The surface this binder covers is a greasy patch with a charged rim. Two helices of the target offer tyrosine, alanine, threonine, proline and leucine side chains, and around them sit several acidic residues and an exposed tryptophan. The target is histidinol phosphate phosphatase, from a Chloroflexota bacterium, an enzyme of histidine biosynthesis. Every structure and every binding effect described here is computed, and none has been measured, so whether any of these designs really binds is unknown.

The target sequence is: MDEGRRAHVSAVSDLKDAVLLTSELNTLAHYGRAEAWQRLVDATCIQRTWGDAYGYALVATGRAEIMVDPITEVWDCDPLPVTLEEAGGTFTDWRGRPTIYGGEAIATNGMLFEQVMGLVAGTRRAGQRGQTGL

The starting binder, a small helical protein, is: SHFYRLIFALFFRAFAKALRKGDEERFEKEVKNLADLFGLDEDFAKKMVEKFKEARKKYNVDDIREAYKDFRKFFEKYFNQ

This is the structural model for those sequences.
């Protein structure tokens, strides 16, 4: 392995310039995240569905900024957090906790982490935990 | 190292999710994209697809841990030269 070759996230620091990714558009509504997704869409420049793993690859290599998945399995995510963090980014659940056990995941370039969390907080559906109407 | 772990993580995520869904076409697309992104050759990509086909015949969703072991052995063999 070439230790001199290190992936690095992008330095994009404004959501309006960000590329937003997800694996499958239909899962966002199915798992109660349609409103959070729409807030992310409204704030970002480009939105794409390029692949289940490829999206995380694009974030880790600085070619995109945000990857969200509203449903994950532990085996699917097991090695991702460390490698995203080593690239300078973040891998968390949708509450910002760095875990693979959350059943959902968000990867960012780090620069945008707080802005992303601000848009997804409390967002399952009306009547779910969190601030109503958020 | 960082690069090895990143590549492994990404290929495993593609492999595991596609195996669980039974979606060979999705896996082939992701392998091509990941291999192109990281400069991995077509022989590696073909062998990854062959491993996926073997796993689909050998394992079901309850066997993901065994599929992971087979996947890791193949991956380590390629990257340990």
């Amino acid at each position: 392995m070439d230790e001199g070759r290190r992936a690095h996230v992008s330095a994009v620091s404004d959501l309006k310039d960000a590329v937003l990714l997800t694996s499958e558009l239909n899962t966002l509504a199915h798992y109660g995240r349609a409103e959070a997704w729409q807030r992310l869409v409204d704030a970002t420049c480009i939105q794409r569905t390029w692949g289940d793993a490829y999206g995380y690859a694009l974030v880790a290599t600085g070619r995109a900024e945000i990857m969200v998945d509203p449903i994950t399995e532990v085996w699917d995510c097991d090695p991702l957090p460390v490698t995203l963090e080593e690239a300078g980014g973040t891998f968390t659940d949708w509450r910002g906790r760095p875990t693979i056990y959350g059943g959902e995941a968000i990867a960012t370039n780090g620069m945008l982490f707080e802005q992303v969390m601000g848009l997804v907080a409390g967002t399952r559906r009306a009547g779910q935990r969190g601030q109503t109407g958020l | 190292s960082h690069f090895y772990r990143l590549i492994f993580a990404l290929f495993f995520r593609a492999f595991a999710k596609a195996l669980r869904k039974g979606d060979e076409e999705r896996f082939e697309k992701e392998v091509k994209n990941l291999a192109d992104l990281f400069g991995l050759d077509e022989d590696f990509a073909k062998k990854m697809v062959e491993k996926f086909k073997e796993a689909r015949k050998k394992y079901n969703v309850d066997d993901i841990r065994e599929a992971y072991k087979d996947f890791r052995k193949f991956f380590e063999k390629y990257f340990n030269q």

In the starting model, the binder's helices 1 and 2 do most of the work. From helix 1, L6 and L10 cover the target's Y56, A57, A60 and T83, while A9 sits against P79 and L80. From helix 2, L34, L37 and F38 cover Y54, A57 and T61. Binder arginines and lysines pair with acidic target residues around this core, and I64 on helix 4 rests on W75. Each variant below changes the best design so far, and its replacements are kept only if it becomes the new best.

The first variant carries F8V and A9L on helix 1 and L37I on helix 2. Next to the starting design, it is predicted to bind the target far worse. In the starting design F8 has no steady contact with the target, A9 touches P79 and L80, and L37 lies against Y54, A57 and R63. With the replacements, the model no longer settles on a reliable placement for the binder, so no new contacts can be read. One possible reason is size: leucine is much bulkier than alanine and may not fit where A9 meets P79 and L80. The starting design stays the best.

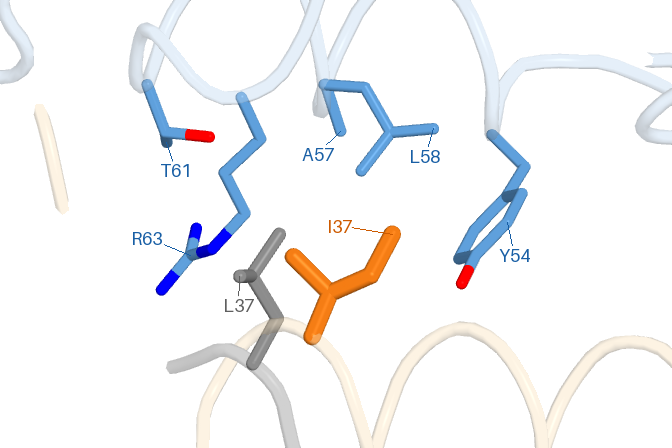
Binder replacement L37I, with the old side chain in gray, the new one in orange and target residues Y54, A57, L58, T61 and R63 in blue. Throughout, dashed lines are the polar contacts of just the one model drawn; the discussion ignores those that don't recur across predictions.

The next variant combines F3R, near the start of helix 1, with N33L on helix 2. It binds the target better, probably, according to the prediction. F3 lies against the target's R5, whereas R3 makes only slight contact with D2 and G4. Position 33 faces Y54 before and after, but the side chain there is now nonpolar, which may suit the tyrosine ring better than polar asparagine does. Elsewhere, the binder's R26 stops packing against D52. The two replacements are not separated, so neither can claim the gain. Both are carried forward.

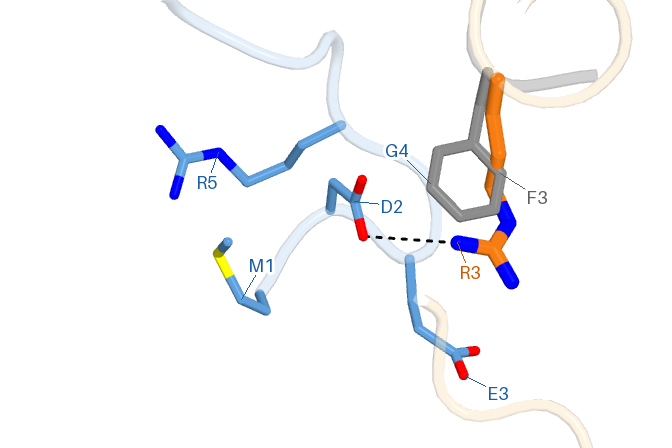
Binder replacement F3R beside target residues M1, D2, E3, G4 and R5.

Now take H2N, A9D and R20V, all on helix 1. If these are made, binding to the target is predicted to be far poorer. H2 nestles among R6, A7, T83, E86 and A87, and its side chain hydrogen-bonds to E86 and to the backbone of A7. A9 touches P79, and R20 packs on E73 and forms a salt bridge with D76. None of this can be traced in the variant, whose modelled position is unreliable. Valine carries no charge, so the loss of R20's pairing with D76 may contribute. The best design so far is unchanged.

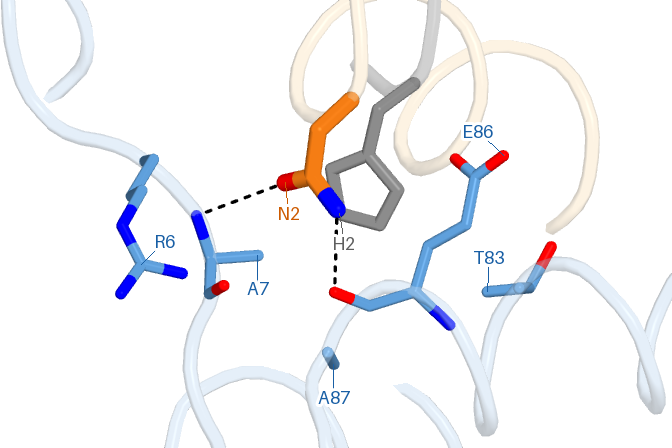
Binder replacement H2N beside target residues R6, A7, T83, E86 and A87.

A9K and L10E on helix 1 come together with L34K and L37S on helix 2. In the prediction, this set appears to impair binding to the target severely. In the best design so far, A9 meets P79, L10 sits on A53, Y56 and A57, L34 covers Y54, and L37 covers Y54, A57 and R63. These are mostly nonpolar contacts, and the variant puts charged or polar side chains at all four positions. Burying such groups against a greasy surface is costly, which probably explains why no dependable complex is modelled. The set is dropped.

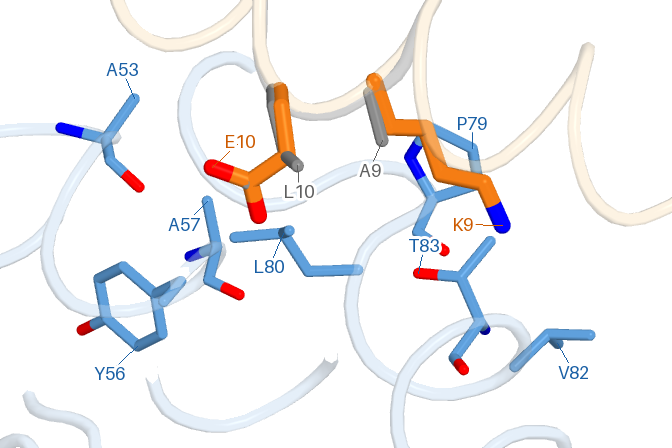
Binder replacements A9K and L10E, laid onto the earlier design's pose, with target residues A53, Y56, A57, P79, L80, V82 and T83.

The following variant pairs R13I on helix 1 with F38H on helix 2. Next to the best design so far, it is predicted to bind the target far worse. R13 has a salt bridge with D69, a side-chain hydrogen bond to the backbone of D52, and packing against D52, A53, Y56 and D76. F38 lies on A57 and T61. Neither new side chain can be placed with confidence. Histidine is more polar than phenylalanine and may be a poorer cover for A57, but the pair leaves open how much each replacement matters. Neither is kept.

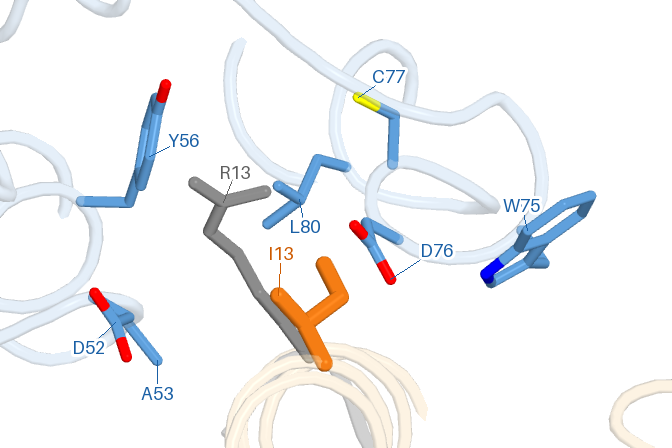
Binder replacement R13I, laid onto the earlier design's pose, with target residues D52, A53, Y56, W75, D76, C77 and L80.

Next come F12E on helix 1 and L33P on helix 2. This variant binds the target far worse, probably, in the model's estimate. F12 has only a light touch on W75 and D78, while L33 sits squarely on Y54. With both replaced, the computed complex loses its definition. Proline fits badly inside a helix, so L33P may disturb the very segment that presents L34, L37 and F38 to the target. The best design so far keeps F12 and L33.

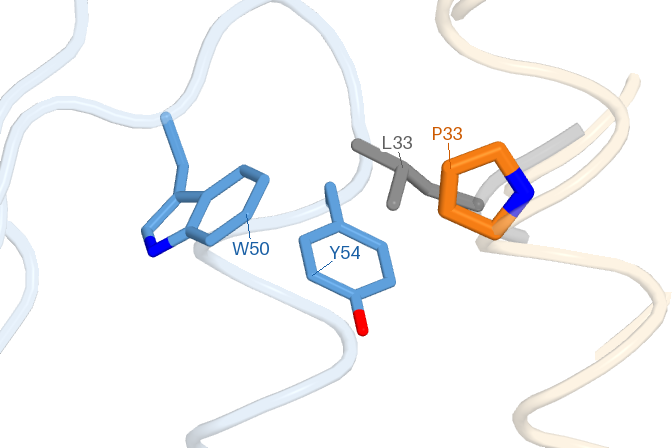
Binder replacement L33P beside target residues W50 and Y54.

L10I on helix 1 and L33F on helix 2 both exchange one nonpolar side chain for another. If they are made, binding to the target is expected to be far poorer. L10 packs on A53, Y56 and A57, and L33 packs on Y54; in the variant neither contact can be relied on. Greasiness is preserved at both positions, so a difference in side-chain shape may be at fault, though the contacts don't show where. Both leucines remain.

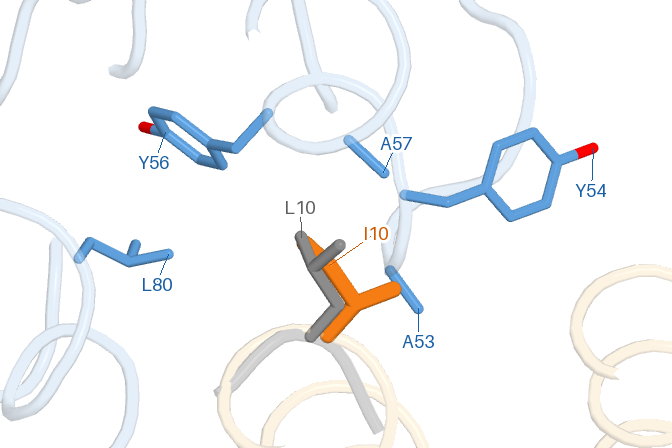
Binder replacement L10I beside target residues A53, Y54, Y56, A57 and L80.

The next pair is R5E on helix 1 and R26K on helix 2. Together they appear, by prediction, to impair binding to the target badly. The binder's R5 forms a salt bridge with the target's E86. R26 forms another with D52, and its side chain hydrogen-bonds to the backbone of S23. Glutamate at position 5 would set a negative charge facing E86, and this repulsion is a likely contributor. R26K keeps its positive charge, and its share in the result can't be judged. The best design so far keeps both arginines.

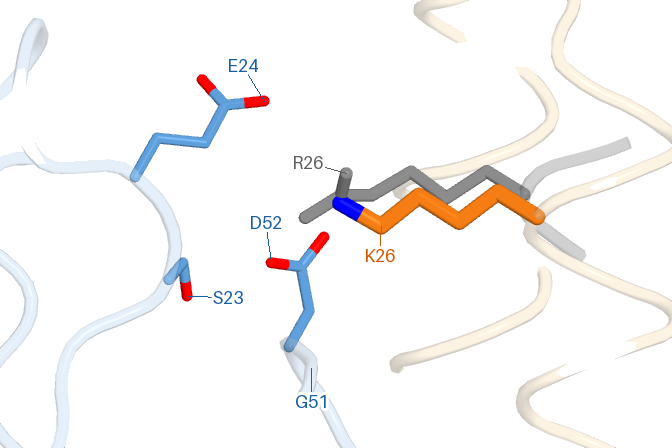
Binder replacement R26K beside target residues S23, E24, G51 and D52.

Another variant joins F12V on helix 1, E28R on helix 2 and I64F on helix 4. Next to the best design so far, it is predicted to bind the target better. V12 still brushes W75 but no longer D78, and position 28 has no steady target contact either way. F64 stays on W75, where an aromatic ring may stack more favorably than isoleucine does. Nearby, R13 gains a salt bridge with D76 and a hydrogen bond to S23 but no longer packs on Y56, while K17 loses its packing on D76 and R26 its hydrogen bond to the backbone of S23. Credit can't be divided among the three replacements, and all are carried forward.

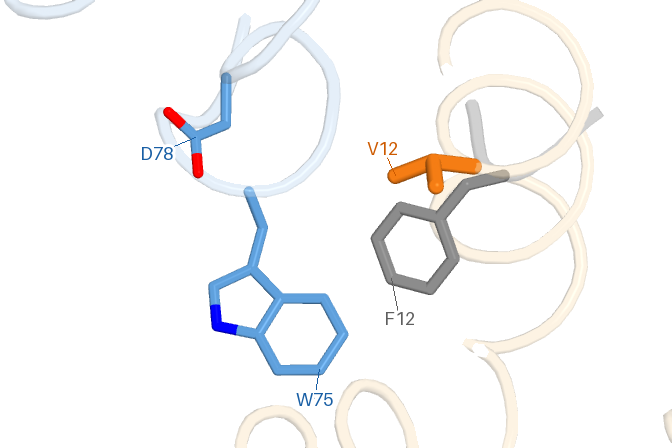
Binder replacement F12V beside target residues W75 and D78.

S1H at the binder's leading end, A9F on helix 1 and E30S on helix 2 form the next set. This variant binds the target far worse, probably, as modelled. S1 has no steady contact, and A9 packs on P79 and L80. E30 packs on G51, D52 and A53, and its side chain hydrogen-bonds to the backbone of D52, A53 and Y54, despite sitting close to the like charge of D52. The variant has no trustworthy placement. Serine is much shorter than glutamate and may not reach those backbone partners. None of the set is kept.

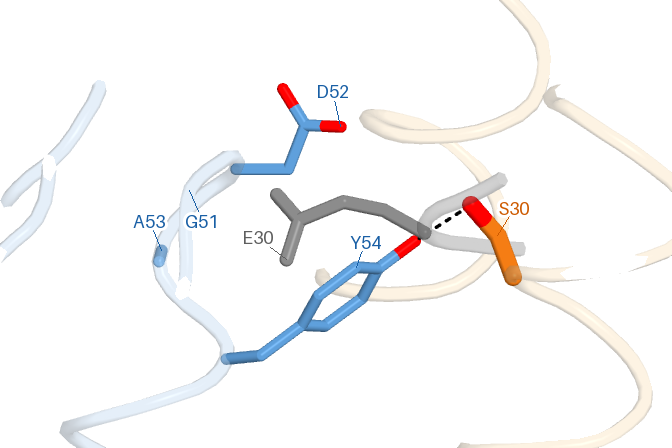
Binder replacement E30S beside target residues G51, D52, A53 and Y54.

Consider L10Y on helix 1 with L33Q on helix 2. If they are made, binding to the target is predicted to be far poorer. Here the complex can still be read. Y10 packs on Y56, A57, A60, L80 and T83 and hydrogen-bonds to T83, but gives up A53. Q33 still packs on Y54, and its side chain hydrogen-bonds to the backbone of W50. R13 gains contacts with Y56 and D76, while H2 loses its packing on A7, T83 and E86. The gains look generous, so the contacts alone don't account for the result; the larger tyrosine may have displaced H2. The leucines stay.

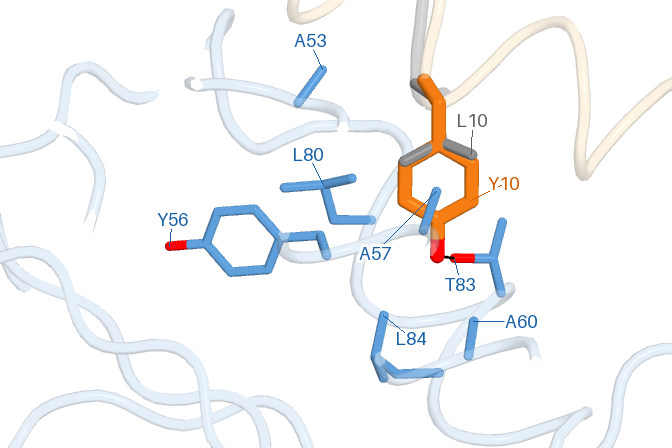
Binder replacement L10Y beside target residues A53, Y56, A57, A60, L80, T83 and L84.

L10W and A14V are both on helix 1. Together they appear, in the computed comparison, to impair binding to the target severely. L10 fills the space by A53, Y56 and A57, and A14 only grazes A53. The variant yields no reliable arrangement at either position. Both new side chains are larger than the old ones, so crowding along this face of the helix is a plausible cause. The best design so far doesn't change.

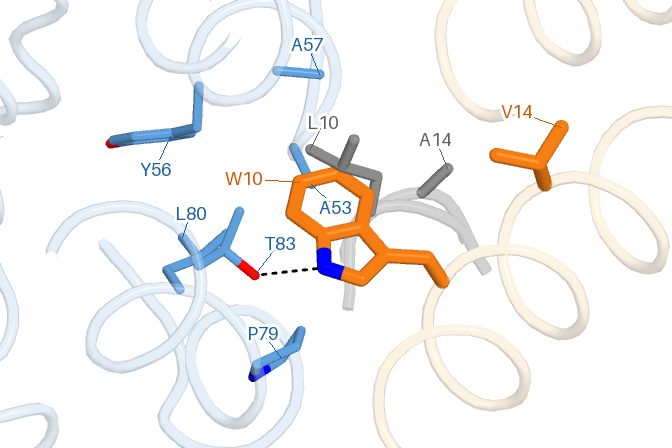
Binder replacements L10W and A14V beside target residues A53, Y56, A57, P79, L80 and T83.

The next variant has H2W on helix 1 and L34V on helix 2. Next to the best design so far, it is predicted to bind the target worse, though not drastically so. H2 packs on A7, T83, E86 and A87 and hydrogen-bonds to E86. W2 shifts toward E3, R5, R6 and A7, losing that hydrogen bond, and R3 gains packing on E3. L34 packs on Y54, but V34 scarcely reaches it, perhaps because valine is smaller. Neither replacement is kept.

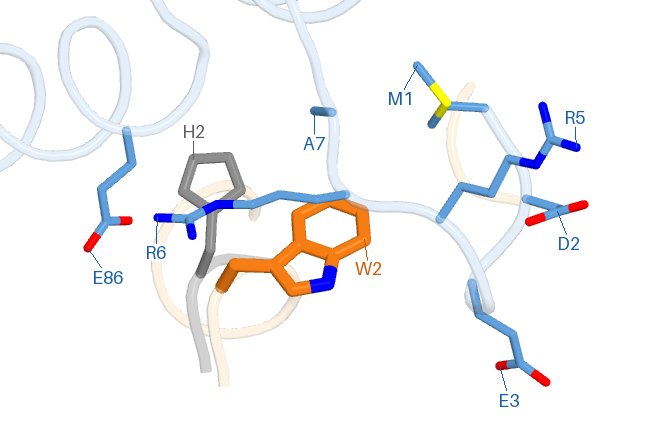
Binder replacement H2W beside target residues M1, D2, E3, R5, R6, A7 and E86.

H2Q and F8L, both on helix 1, make up another variant. It binds the target better, probably, according to the prediction. Q2 packs on R6, A7 and E86, and its side chain hydrogen-bonds to the backbone of A7. F8 packs on P79, whereas L8 has no steady contact. R13 gains a salt bridge with D52 but loses its hydrogen bond to S23; L34 gains A53, while L10 loses it and A9 loses L80. Glutamine is polar and uncharged, which may suit the exposed backbone at A7. The pair isn't separated, and both replacements are carried forward.

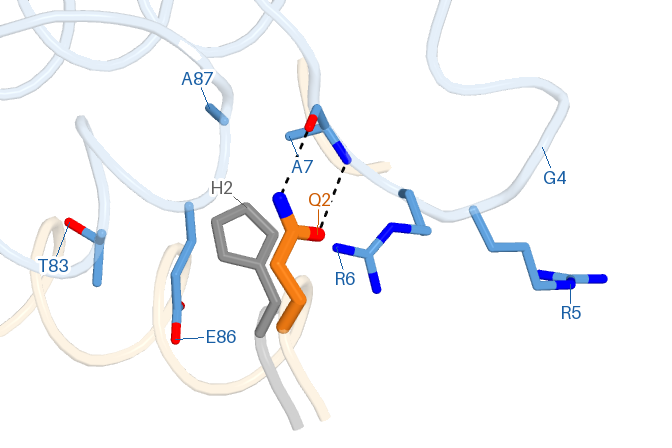
Binder replacement H2Q beside target residues G4, R5, R6, A7, T83, E86 and A87.

A four-part variant follows: R13A and K21H on helix 1, E30Q on helix 2 and Y68R on helix 4. If these are made, binding to the target is likely to be better, by prediction. The cost is visible: A13 keeps only packing on L80, giving up salt bridges with D52 and D69, and H21 loses the salt bridge with E24. Q30 still packs on D52, and its side chain hydrogen-bonds to the backbone of G51, A53 and Y54, now without a negative charge beside D52. R68 stays on W75, hydrogen-bonds to its backbone and adds a salt bridge with D78; that new pairing of opposite charges may help offset the losses. L10 also regains A53, and A16 gains W75, while Q2 loses E86 and L34 loses A53. All four are carried forward as a group.

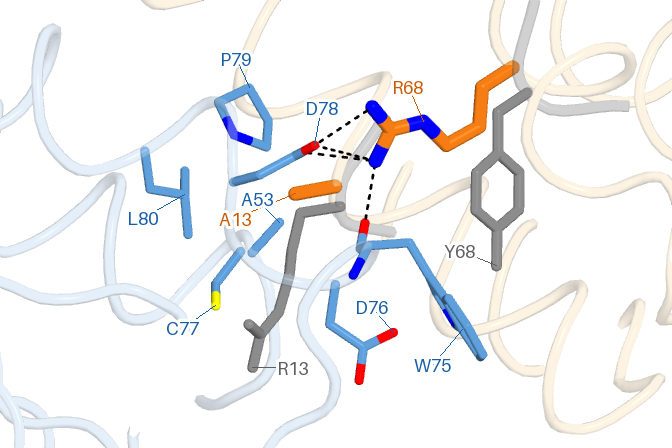
Binder replacements R13A and Y68R beside target residues A53, W75, D76, C77, D78, P79 and L80.

L6G and A13E on helix 1 are combined with Q30N on helix 2 and R68K on helix 4. Together they appear, as modelled, to impair binding to the target severely. L6 packs on A60 and T83, A13 on L80, Q30 reaches the backbone of G51, A53 and Y54, and R68 holds W75 and D78. No dependable contacts remain to compare. Glycine has no side chain with which to cover A60 and T83, a likely part of the loss. All four replacements are dropped.

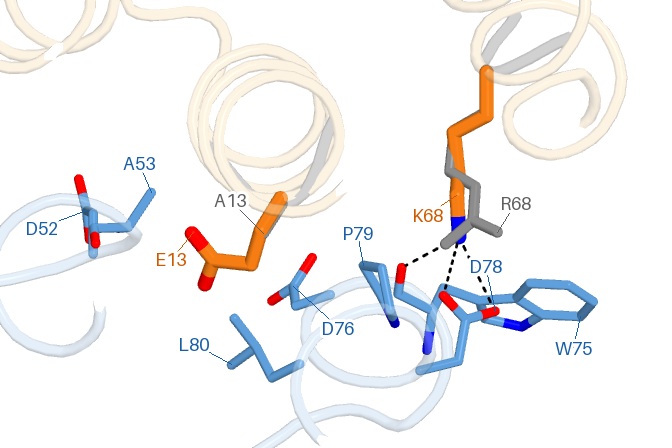
Binder replacements A13E and R68K beside target residues D52, A53, W75, D76, D78, P79 and L80.

The best design overall is therefore the one that gained R13A, K21H, E30Q and Y68R on top of the earlier kept replacements. It is predicted to bind far better than the starting design, with a confidently modelled interface.

The final binder sequence is: SQRYRLILALFVAAFAKALRHGDEERFRKQVKLLADLFGLDEDFAKKMVEKFKEARKKYNVDDFREARKDFRKFFEKYFNQ

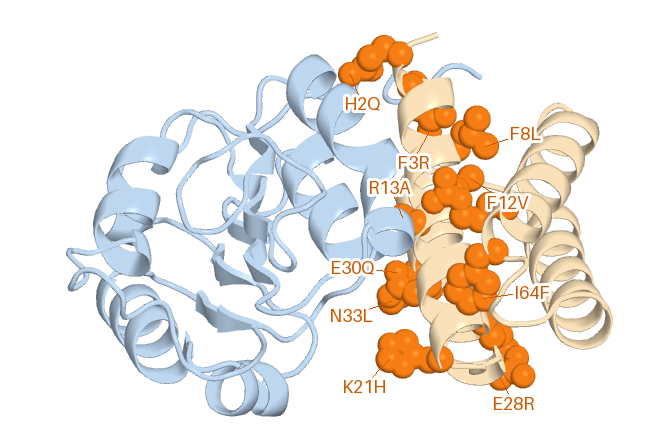
The whole final complex, with the target in pale blue, the binder in pale orange and the side chains that differ from the start as orange spheres.

What the predictions favor on this target is a nonpolar core with a selective charged rim. Binder positions 6, 10, 33, 34 and 37 carry leucine against Y54, Y56, A57, A60 and T83, with F38 beside them. Every replacement tried at 10 and 37, polar or nonpolar, falls in a poorer variant, as does every change to L33, though always in company. Position 9 favors small alanine near P79: leucine, phenylalanine, aspartate and lysine all appear in losing sets.

At the rim, positive side chains suit the acidic residues: R5 for E86, K17 for D52, R20 for D76, R26 for E24 and D52, and R68 for D78. Charge isn't needed everywhere, since alanine at 13 belongs to a winning set, while isoleucine and glutamate there belong to losing ones. Position 2 favors glutamine by A7, and position 30 favors glutamine, long enough to reach the backbone around A53, over the shorter serine or asparagine. F64 gives W75 an aromatic partner. The things to avoid are polar groups in the core, bulk at position 9, proline within helix 2 and negative charge facing E86. Because the replacements were tested in groups, each of these preferences remains an inference.